Redesigning the surface of a small helical binder for a C-type lectin-like domain

The target is a C-type lectin domain family 2 member L-like protein from Neognathae, possibly just one domain of it: VKPETFHHGKFLPEQCPSGWIGFKKKCYFISEEEKNWTSSQTFCIKNQSQLVVFENQEEMTFIFKVAKLLKIDDSWIGLCKKGESFYWENDVALQVNLFQIRNHSECVYLDAFTISTSACSLPRRWICVQSP

The binder is a 71-residue minibinder, and this was its starting sequence: SILELLIELLSEAENPSQLMAFFVKYGKRDGDLDKEDLKRIKEVLKEYKDSEGYDEALSEVEEAIKKHEEQ

Predicted complex (target, then binder):
Amino acid sequence: VKPETFHHGKFLPEQCPSGWIGFKKKCYFISEEEKNWTSSQTFCIKNQSQLVVFENQEEMTFIFKVAKLLKIDDSWIGLCKKGESFYWENDVALQVNLFQIRNHSECVYLDAFTISTSACSLPRRWICVQSP
Amino acid sequence: SILELLIELLSEAENPSQLMAFFVKYGKRDGDLDKEDLKRIKEVLKEYKDSEGYDEALSEVEEAIKKHEEQ
């Protein structure tokens, strides 16, 4: 069982960890548990990943479709308020022409076919992404 | 439909066996899929028979078909 152990501590770039879903060279973890936003972020970091970031429409569309198939309708994503603006966990500012945020809370979650905000302390499922 | 969505996502995912496993565990819905839909899902599964999780997914689909036949 030689290649299944991670004794050099690296994740192989073209293979997702067990239980993760692969799409366009990225791996996505969809939780079964609920955690607040910060605890969800910590889980992702501990697993060599981050709360999900959508870098393009294809990634967003894929994840929304997966959420629909699996009956997941409120998951934390890697977007939160910094000052007056929202930033993805990769430090890219939210493009307001692509998303409307209708609430004034600080943390963002996937809400069916859109994104919404709520208090970061609320427990929700979460999605991690791992990029090579 | 859910069947169309499943087929689309299986073609897009890089590891369709994991998506299939999640669908079997969480995604299929009593009452959302009739017997004919389940038979079509069974046909779709044939494209992934070499994938990890195929036998489990097939067993779950066949059991669901049998459940419809026993009503």
């Amino acid at each position: 069982v030689k290649p299944e152990t991670f004794h050099h501590g690296k994740f192989l770039p073209e293979q997702c960890p067990s239980g993760w879903i692969g799409f366009k060279k990225k791996c996505y973890f969809i939780s079964e548990e609920e955690k607040n936003w910060t605890s969800s972020q910590t889980f992702c970091i501990k697993n060599q990943s981050q709360l999900v970031v959508f870098e393009n429409q294809e990634e967003m569309t894929f994840i929304f479709k997966v959420a629909k198939l699996l009956k997941i309708d409120d998951s934390w994503i890697g977007l939160c308020k910094k000052g007056e603006s929202f930033y993805w966990e990769n430090d890219v500012a939210l493009q307001v022409n692509l998303f409307q945020i209708r609430n004034h809370s600080e943390c963002v979650y996937l809400d069916a076919f859109t994104i919404s905000t709520s208090a970061c302390s609320l427990p929700r499922r979460w999605i991690c992404v791992q990029s090579p | 439909s859910i069947l169309e969505l499943l087929i689309e996502l299986l073609s897009e995912a890089e590891n369709p066996s994991q998506l299939m496993a999640f669908f079997v565990k969480y995604g299929k819905r009593d009452g959302d899929l009739d017997k004919e839909d389940l038979k079509r899902i069974k046909e779709v599964l044939k494209e992934y028979k070499d994938s990890e999780g195929y036998d489990e997914a097939l067993s779950e689909v066949e059991e669901a078909i049998k459940k419809h036949e026993e009503q």

Every structure and outcome below was computed, not measured, so each binding effect is a prediction.

The site on the target mixes grease and charge. F62, V66, L69 and L70 offer nonpolar surface on helices, with the lysines K65 and K68 among them. Beside them lie the strand residues I21, G22 and F23, a loop running from Q15 to W20, and the acidic E32. In the starting model, the binder's helix 1 set L5, L6 and L9 against the target's helical surface, while E8 and E12 formed salt bridges with K65. The loop after it, with E14 and N15, hydrogen-bonded to backbone around G22. Helix 2 added F22, F23, K25, Y26 and R29. Each step below changed the best design so far, called the template.

1. The first step combined L5F, N15D and R29A, and was predicted to be strongly deleterious, so the starting design remained the template. L5 had lain against K65, K68 and L69 of the target, N15 had hydrogen-bonded to the backbone of W20 and G22, and R29 had done the same at K68. The new model was too uncertain to show what replaced those contacts. Losing the long polar side chain of R29 may have hurt, but the three replacements cannot be separated.

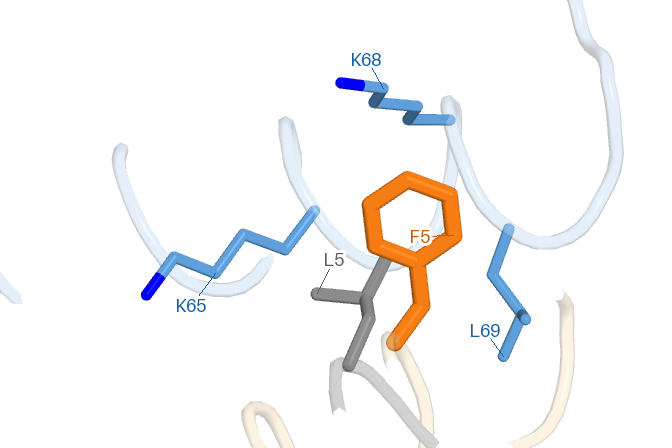
L5F on helix 1 of the binder, near K65, K68 and L69 of the target, with the old side chain in gray, the new one in orange and target residues in blue. In every panel, a dashed line is a polar contact in that particular model; the text goes by what most predictions agree on, which may be fewer bonds.

2. E36P, on helix 3, was predicted to be neutral, and the template did not change. E36 had no steady contact with the target, and neither did P36. A new contact between the binder's I2 and L69 appeared elsewhere. A position facing away from the target may simply have little influence on binding.

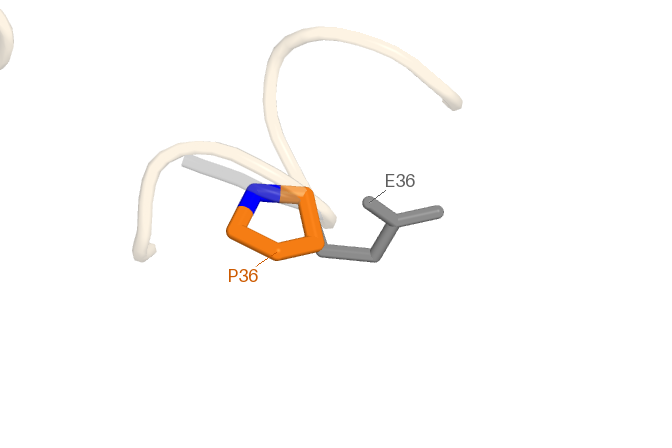
E36P on helix 3 of the binder, where no target residue is close enough to be drawn.

3. L9R replaced a nonpolar residue in the middle of helix 1, and predicted affinity fell sharply; the template was kept. L9 had nestled among F62, K65, V66 and L69 of the target. No trustworthy placement emerged for R9. The likely problem is a positive charge put into a largely greasy pocket that also contains a lysine.

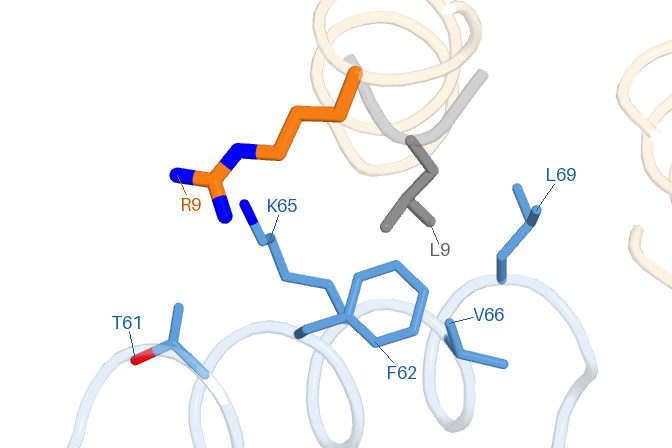
L9R on helix 1 of the binder, near T61, F62, K65, V66 and L69 of the target.

4. K25R swapped one positive side chain for another on helix 2 and came out neutral by the score, leaving the template in place. K25 had formed a salt bridge with the target's E32; R25 kept only a slight contact there. I2 gained contact with L69, while Q18 lost its hydrogen bond to the backbone of G19. Since charge was conserved, a small effect is unsurprising.

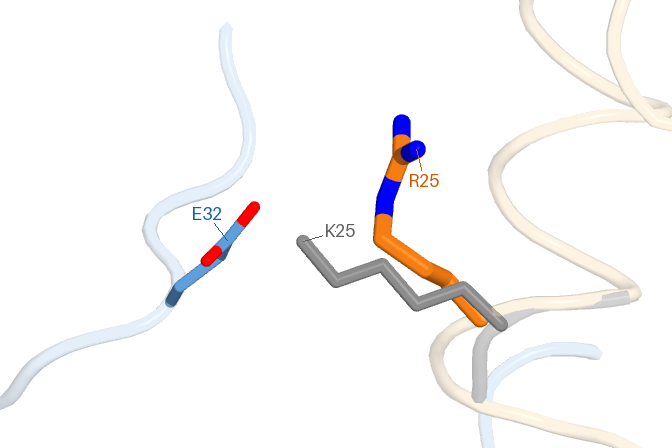
K25R on helix 2 of the binder, near E32 of the target.

5. E14D, F22N and D30N together made a better predicted binder, and all three were carried into the template. D14 kept the backbone-to-backbone hydrogen bond with G22, and its shorter side chain bonded to the backbone of F23, K24 and K25, where E14 had reached only K24 and K25. F22 had touched I21 and L70; N22 instead hydrogen-bonded to the backbone of G19. N30 made slight contact with L70 and K71. Better-placed polar groups may explain the gain, though no single replacement can claim it.

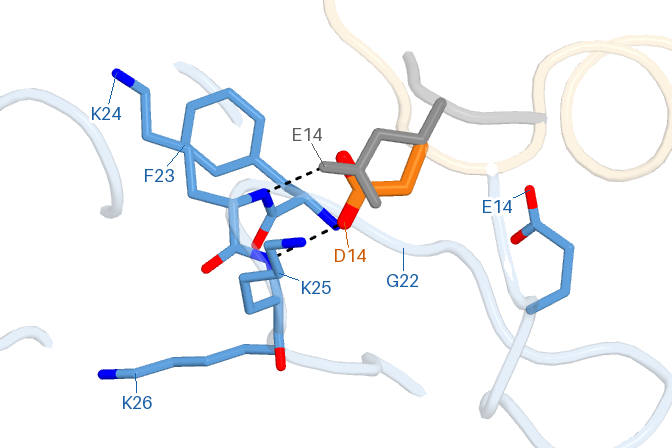
E14D in the first loop of the binder, near E14, G22, F23, K24, K25 and K26 of the target.

6. L6N, E8K and F23Y were tried together and were predicted to be neutral as a set, so the template stood. N6 and Y23 both stayed in contact with L69, as L6 and F23 had been. K8 gave up E8's salt bridge with the target's K65, which is expected when two positive charges face each other. I2 also lost L69, and L5 lost K65 and K68. Why these losses cost so little is not clear from the contacts.

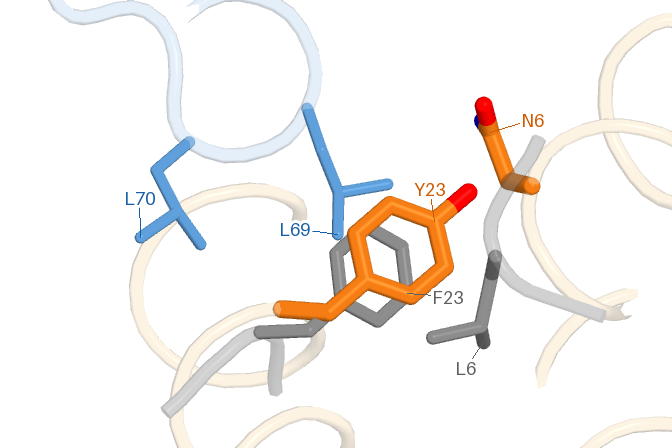
L6N and F23Y on the binder, near L69 and L70 of the target.

7. A13L enlarged a small side chain in the first loop and was a poorer predicted binder; A13 stayed in the template. A13 had only grazed G22 and F62, whereas L13 pressed against I21, F23 and F62. Yet E12 lost its salt bridge with K65 and its contact with F62, and D14 lost a hydrogen bond to the backbone of F23. The bulkier leucine may have gained its contacts at its neighbors' expense.

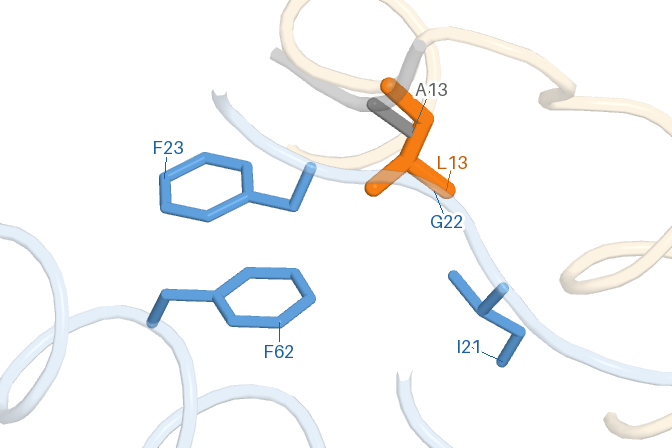
A13L in the first loop of the binder, near I21, G22, F23 and F62 of the target.

8. L6Y, D14H and R29K formed the next step, which was predicted to destabilize the complex badly, and the template was retained. Y6 still met L69. H14 kept the backbone bond with G22 but lost all of D14's side-chain hydrogen bonds to the backbone of F23, K24 and K25. K29 lost R29's salt bridge with E32. Replacing an acid beside lysines is a plausible part of the harm, but the step does not isolate it.

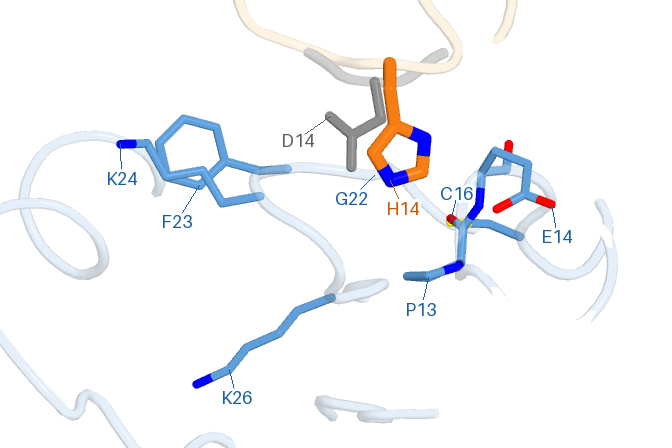
D14H in the first loop of the binder, near P13, E14, C16, G22, F23, K24 and K26 of the target.

9. Y26S, on helix 2, was predicted to be beneficial and joined the template. Y26 had rested against E32 and L70. S26 let go of E32 but stayed beside L70 and hydrogen-bonded to its backbone. A small polar side chain may suit this spot better than a large aromatic one.

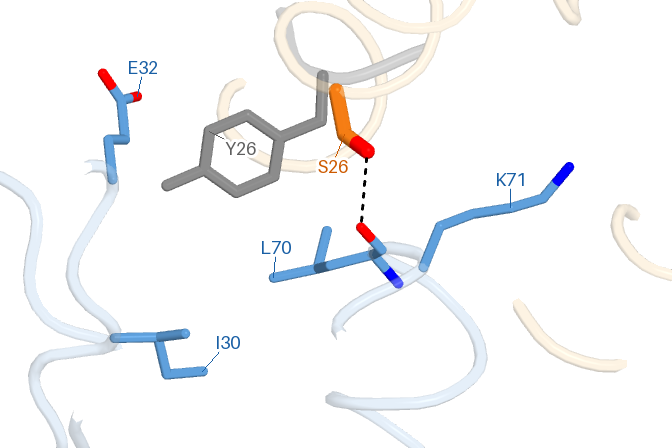
Y26S on helix 2 of the binder, near I30, E32, L70 and K71 of the target.

10. L5R, D14L and F23M together were far inferior by the score, and none was adopted. R5 sat near K68, like charge against like, where L5 had touched K65, K68 and L69. L14 kept the backbone bond with G22 but could not make D14's side-chain hydrogen bonds. M23 still touched L69. Charge repulsion and lost polar contacts both fit the result, in unknown shares.

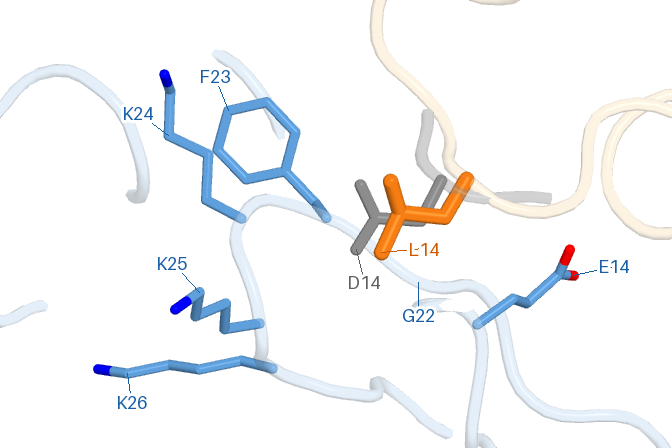
D14L in the first loop of the binder, near E14, G22, F23, K24, K25 and K26 of the target.

11. L6F, tried alone, lowered predicted affinity, and L6 was kept. F6 contacted L69 just as L6 had. Elsewhere, Q18 gained a hydrogen bond to the backbone of G19 while N22 lost its own, and A13 came away from F62. The larger aromatic ring may have disturbed the fit around it.

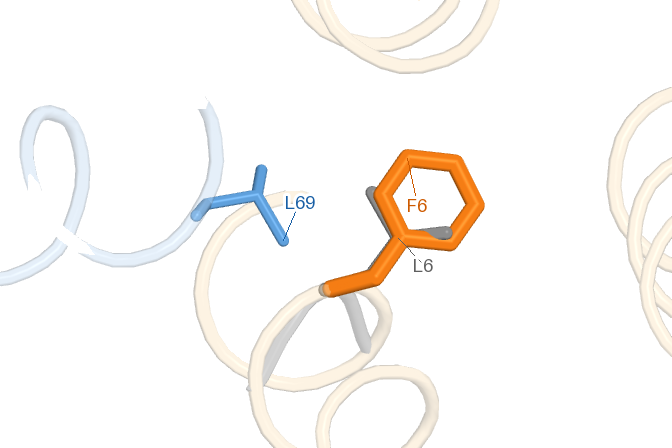
L6F on helix 1 of the binder, near L69 of the target.

12. E52P, in a loop far along the chain from helix 1, was predicted to stabilize the complex and entered the template. Both E52 and P52 made only a faint contact with the target's Q15, so the contacts do not explain the gain. Removing a negative charge may have helped, as Q15 is next to the acidic E14 in the target sequence.

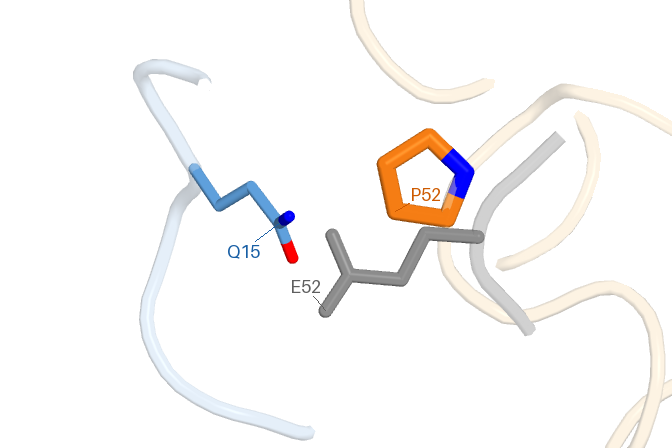
E52P in a loop of the binder, near Q15 of the target.

13. E8D, A13R and L19Y were predicted to be severely deleterious in combination, so the template held. E8 had paired with K65, A13 had met F62, and L19 had filled a space between I21, V66 and L69. The new model was too unsure to show where the replacements went. Large polar or aromatic groups at tight nonpolar positions are a reasonable suspicion, no more.

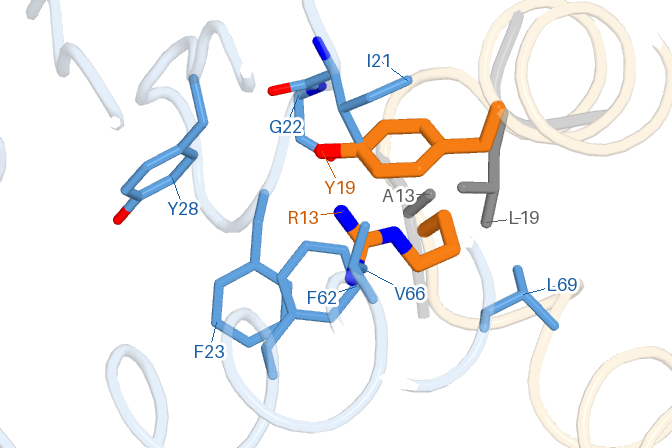
A13R and L19Y on the binder, near I21, G22, F23, Y28, F62, V66 and L69 of the target.

14. P52Q was about equal to the template by the score and was not carried forward. Q52 made fuller contact with Q15 than P52 had, and added a hydrogen bond to the backbone of C16. That extra bond brought no predicted gain, perhaps because it only replaced contacts with water.

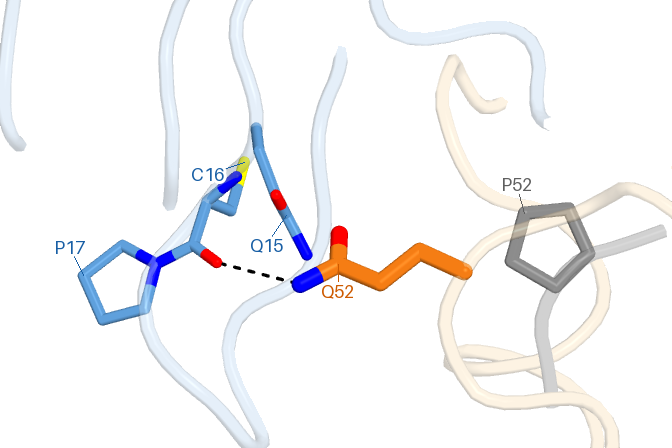
P52Q in a loop of the binder, near Q15, C16 and P17 of the target.

15. E12H, N15E and Q18R together gave a poorer predicted binder, and the template was unchanged. H12 kept E12's contacts with F23 and F62. E15 moved to Q15 and the backbone of C16, abandoning N15's hydrogen bonds to the backbone of W20 and G22. R18 also bonded to the backbone of C16, leaving G19 and I21, and N22 lost its bond at G19. The new polar contacts may not have repaid those lost.

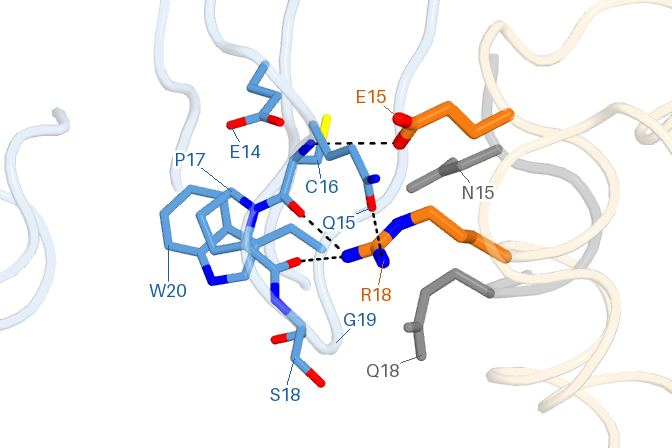
N15E and Q18R on the binder, near E14, Q15, C16, P17, S18, G19 and W20 of the target.

16. D14E, S26Q and P52E were predicted to be deleterious as a group, and the template survived. E14 lost the hydrogen bond to the backbone of F23 but kept those at K24 and K25. Q26 traded S26's bond to the backbone of L70 for one to R125. E52 grazed S18 instead of Q15. E12 and K25 gained salt bridges with K65 and E32, while R29 lost its own with E32. Longer side chains may fit less well here, but the blame cannot be divided.

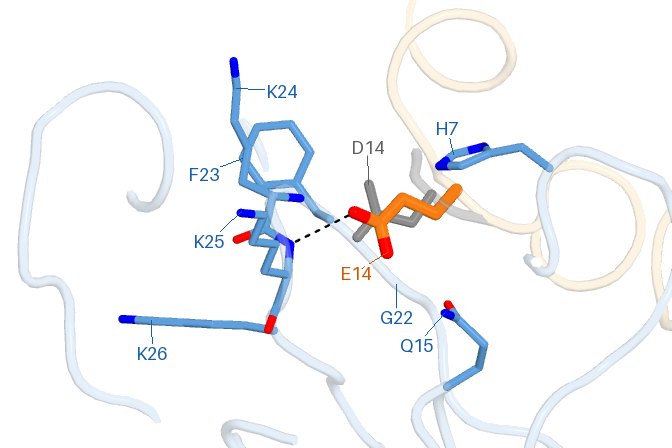
D14E in the first loop of the binder, near H7, Q15, G22, F23, K24, K25 and K26 of the target.

17. R29I, a single replacement on helix 2, was inferior by the score, so R29 remained. R29 had formed a salt bridge with E32; I29 touched L69 instead. N15 and Q18 lost contact with I21, and K28 came near R125, another positive charge. E12 regained a salt bridge with K65, without rescuing the prediction. Losing the charge partner for E32 probably mattered.

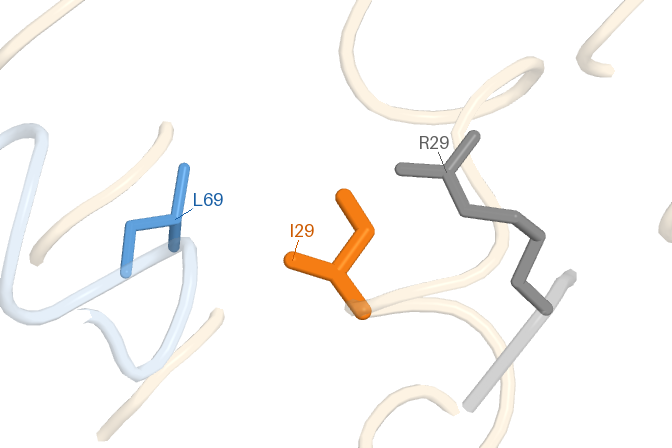
R29I on helix 2 of the binder, near L69 of the target.

18. L6R, Q18M and R29Y together caused a large drop in predicted affinity and were not adopted. R6 and M18 still touched L69 and G19, but M18 left I21, and Y29 had no steady contact in place of R29's salt bridge with E32. L5 lost K65 and K68, and E8 lost its salt bridge with K65, though E12 gained one. An added positive charge near the target's lysines may have contributed.

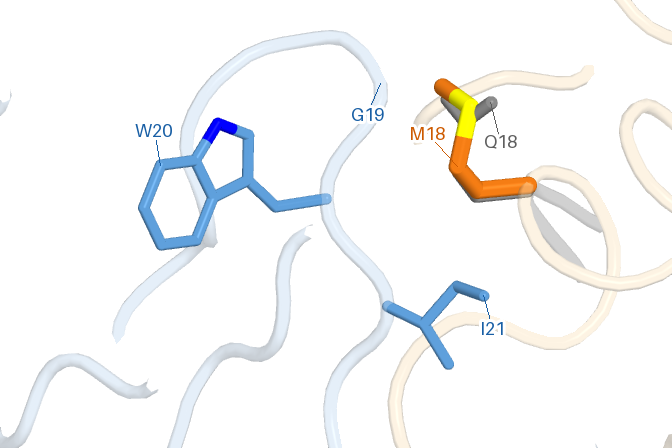
Q18M on helix 2 of the binder, near G19, W20 and I21 of the target.

The best design overall was the template that emerged from step 12, with E14D, F22N, Y26S, D30N and E52P, and it was predicted to be a far better binder than the start: SILELLIELLSEADNPSQLMANFVKSGKRNGDLDKEDLKRIKEVLKEYKDSPGYDEALSEVEEAIKKHEEQ

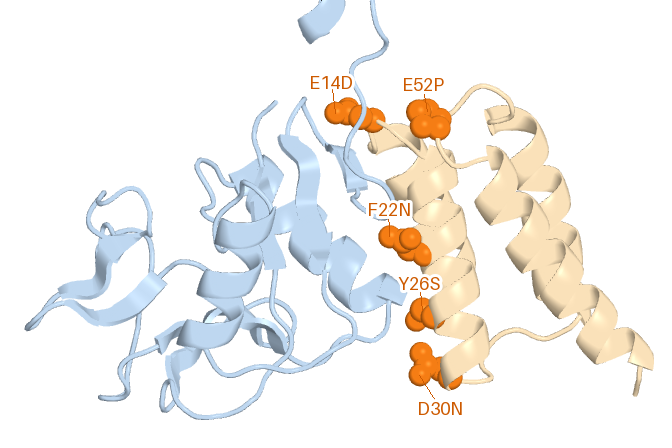
The whole final complex, with the target in pale blue, the binder in pale orange and the side chains that differ from the start as orange spheres.

What does this target want from a binder? The predictions favor a nonpolar helix 1 against F62, V66 and L69. L9 has the clearest case, since arginine alone was very costly there. Leucine also looks right at L5, although its replacements were tested only in groups. At L6, phenylalanine alone was worse, yet asparagine was tolerated within a neutral set, so size may matter as much as greasiness. A13 should stay small.

In the first loop, a short acid at D14 and an amide at N15 suit the exposed backbone from W20 to K25, though both lessons come from combined replacements. On helix 2, R29 is favored as a partner for E32, and a small polar serine at position 26 beside L70. Asparagine at position 22 came in with a winning group, so its own share is unknown.

Position 52 did better without glutamate, and proline and glutamine scored alike. Above all, the predictions advise against positive charge beside K65 and K68, and against bulk where the fit is already close. A new contact is worth little if its neighbors lose theirs.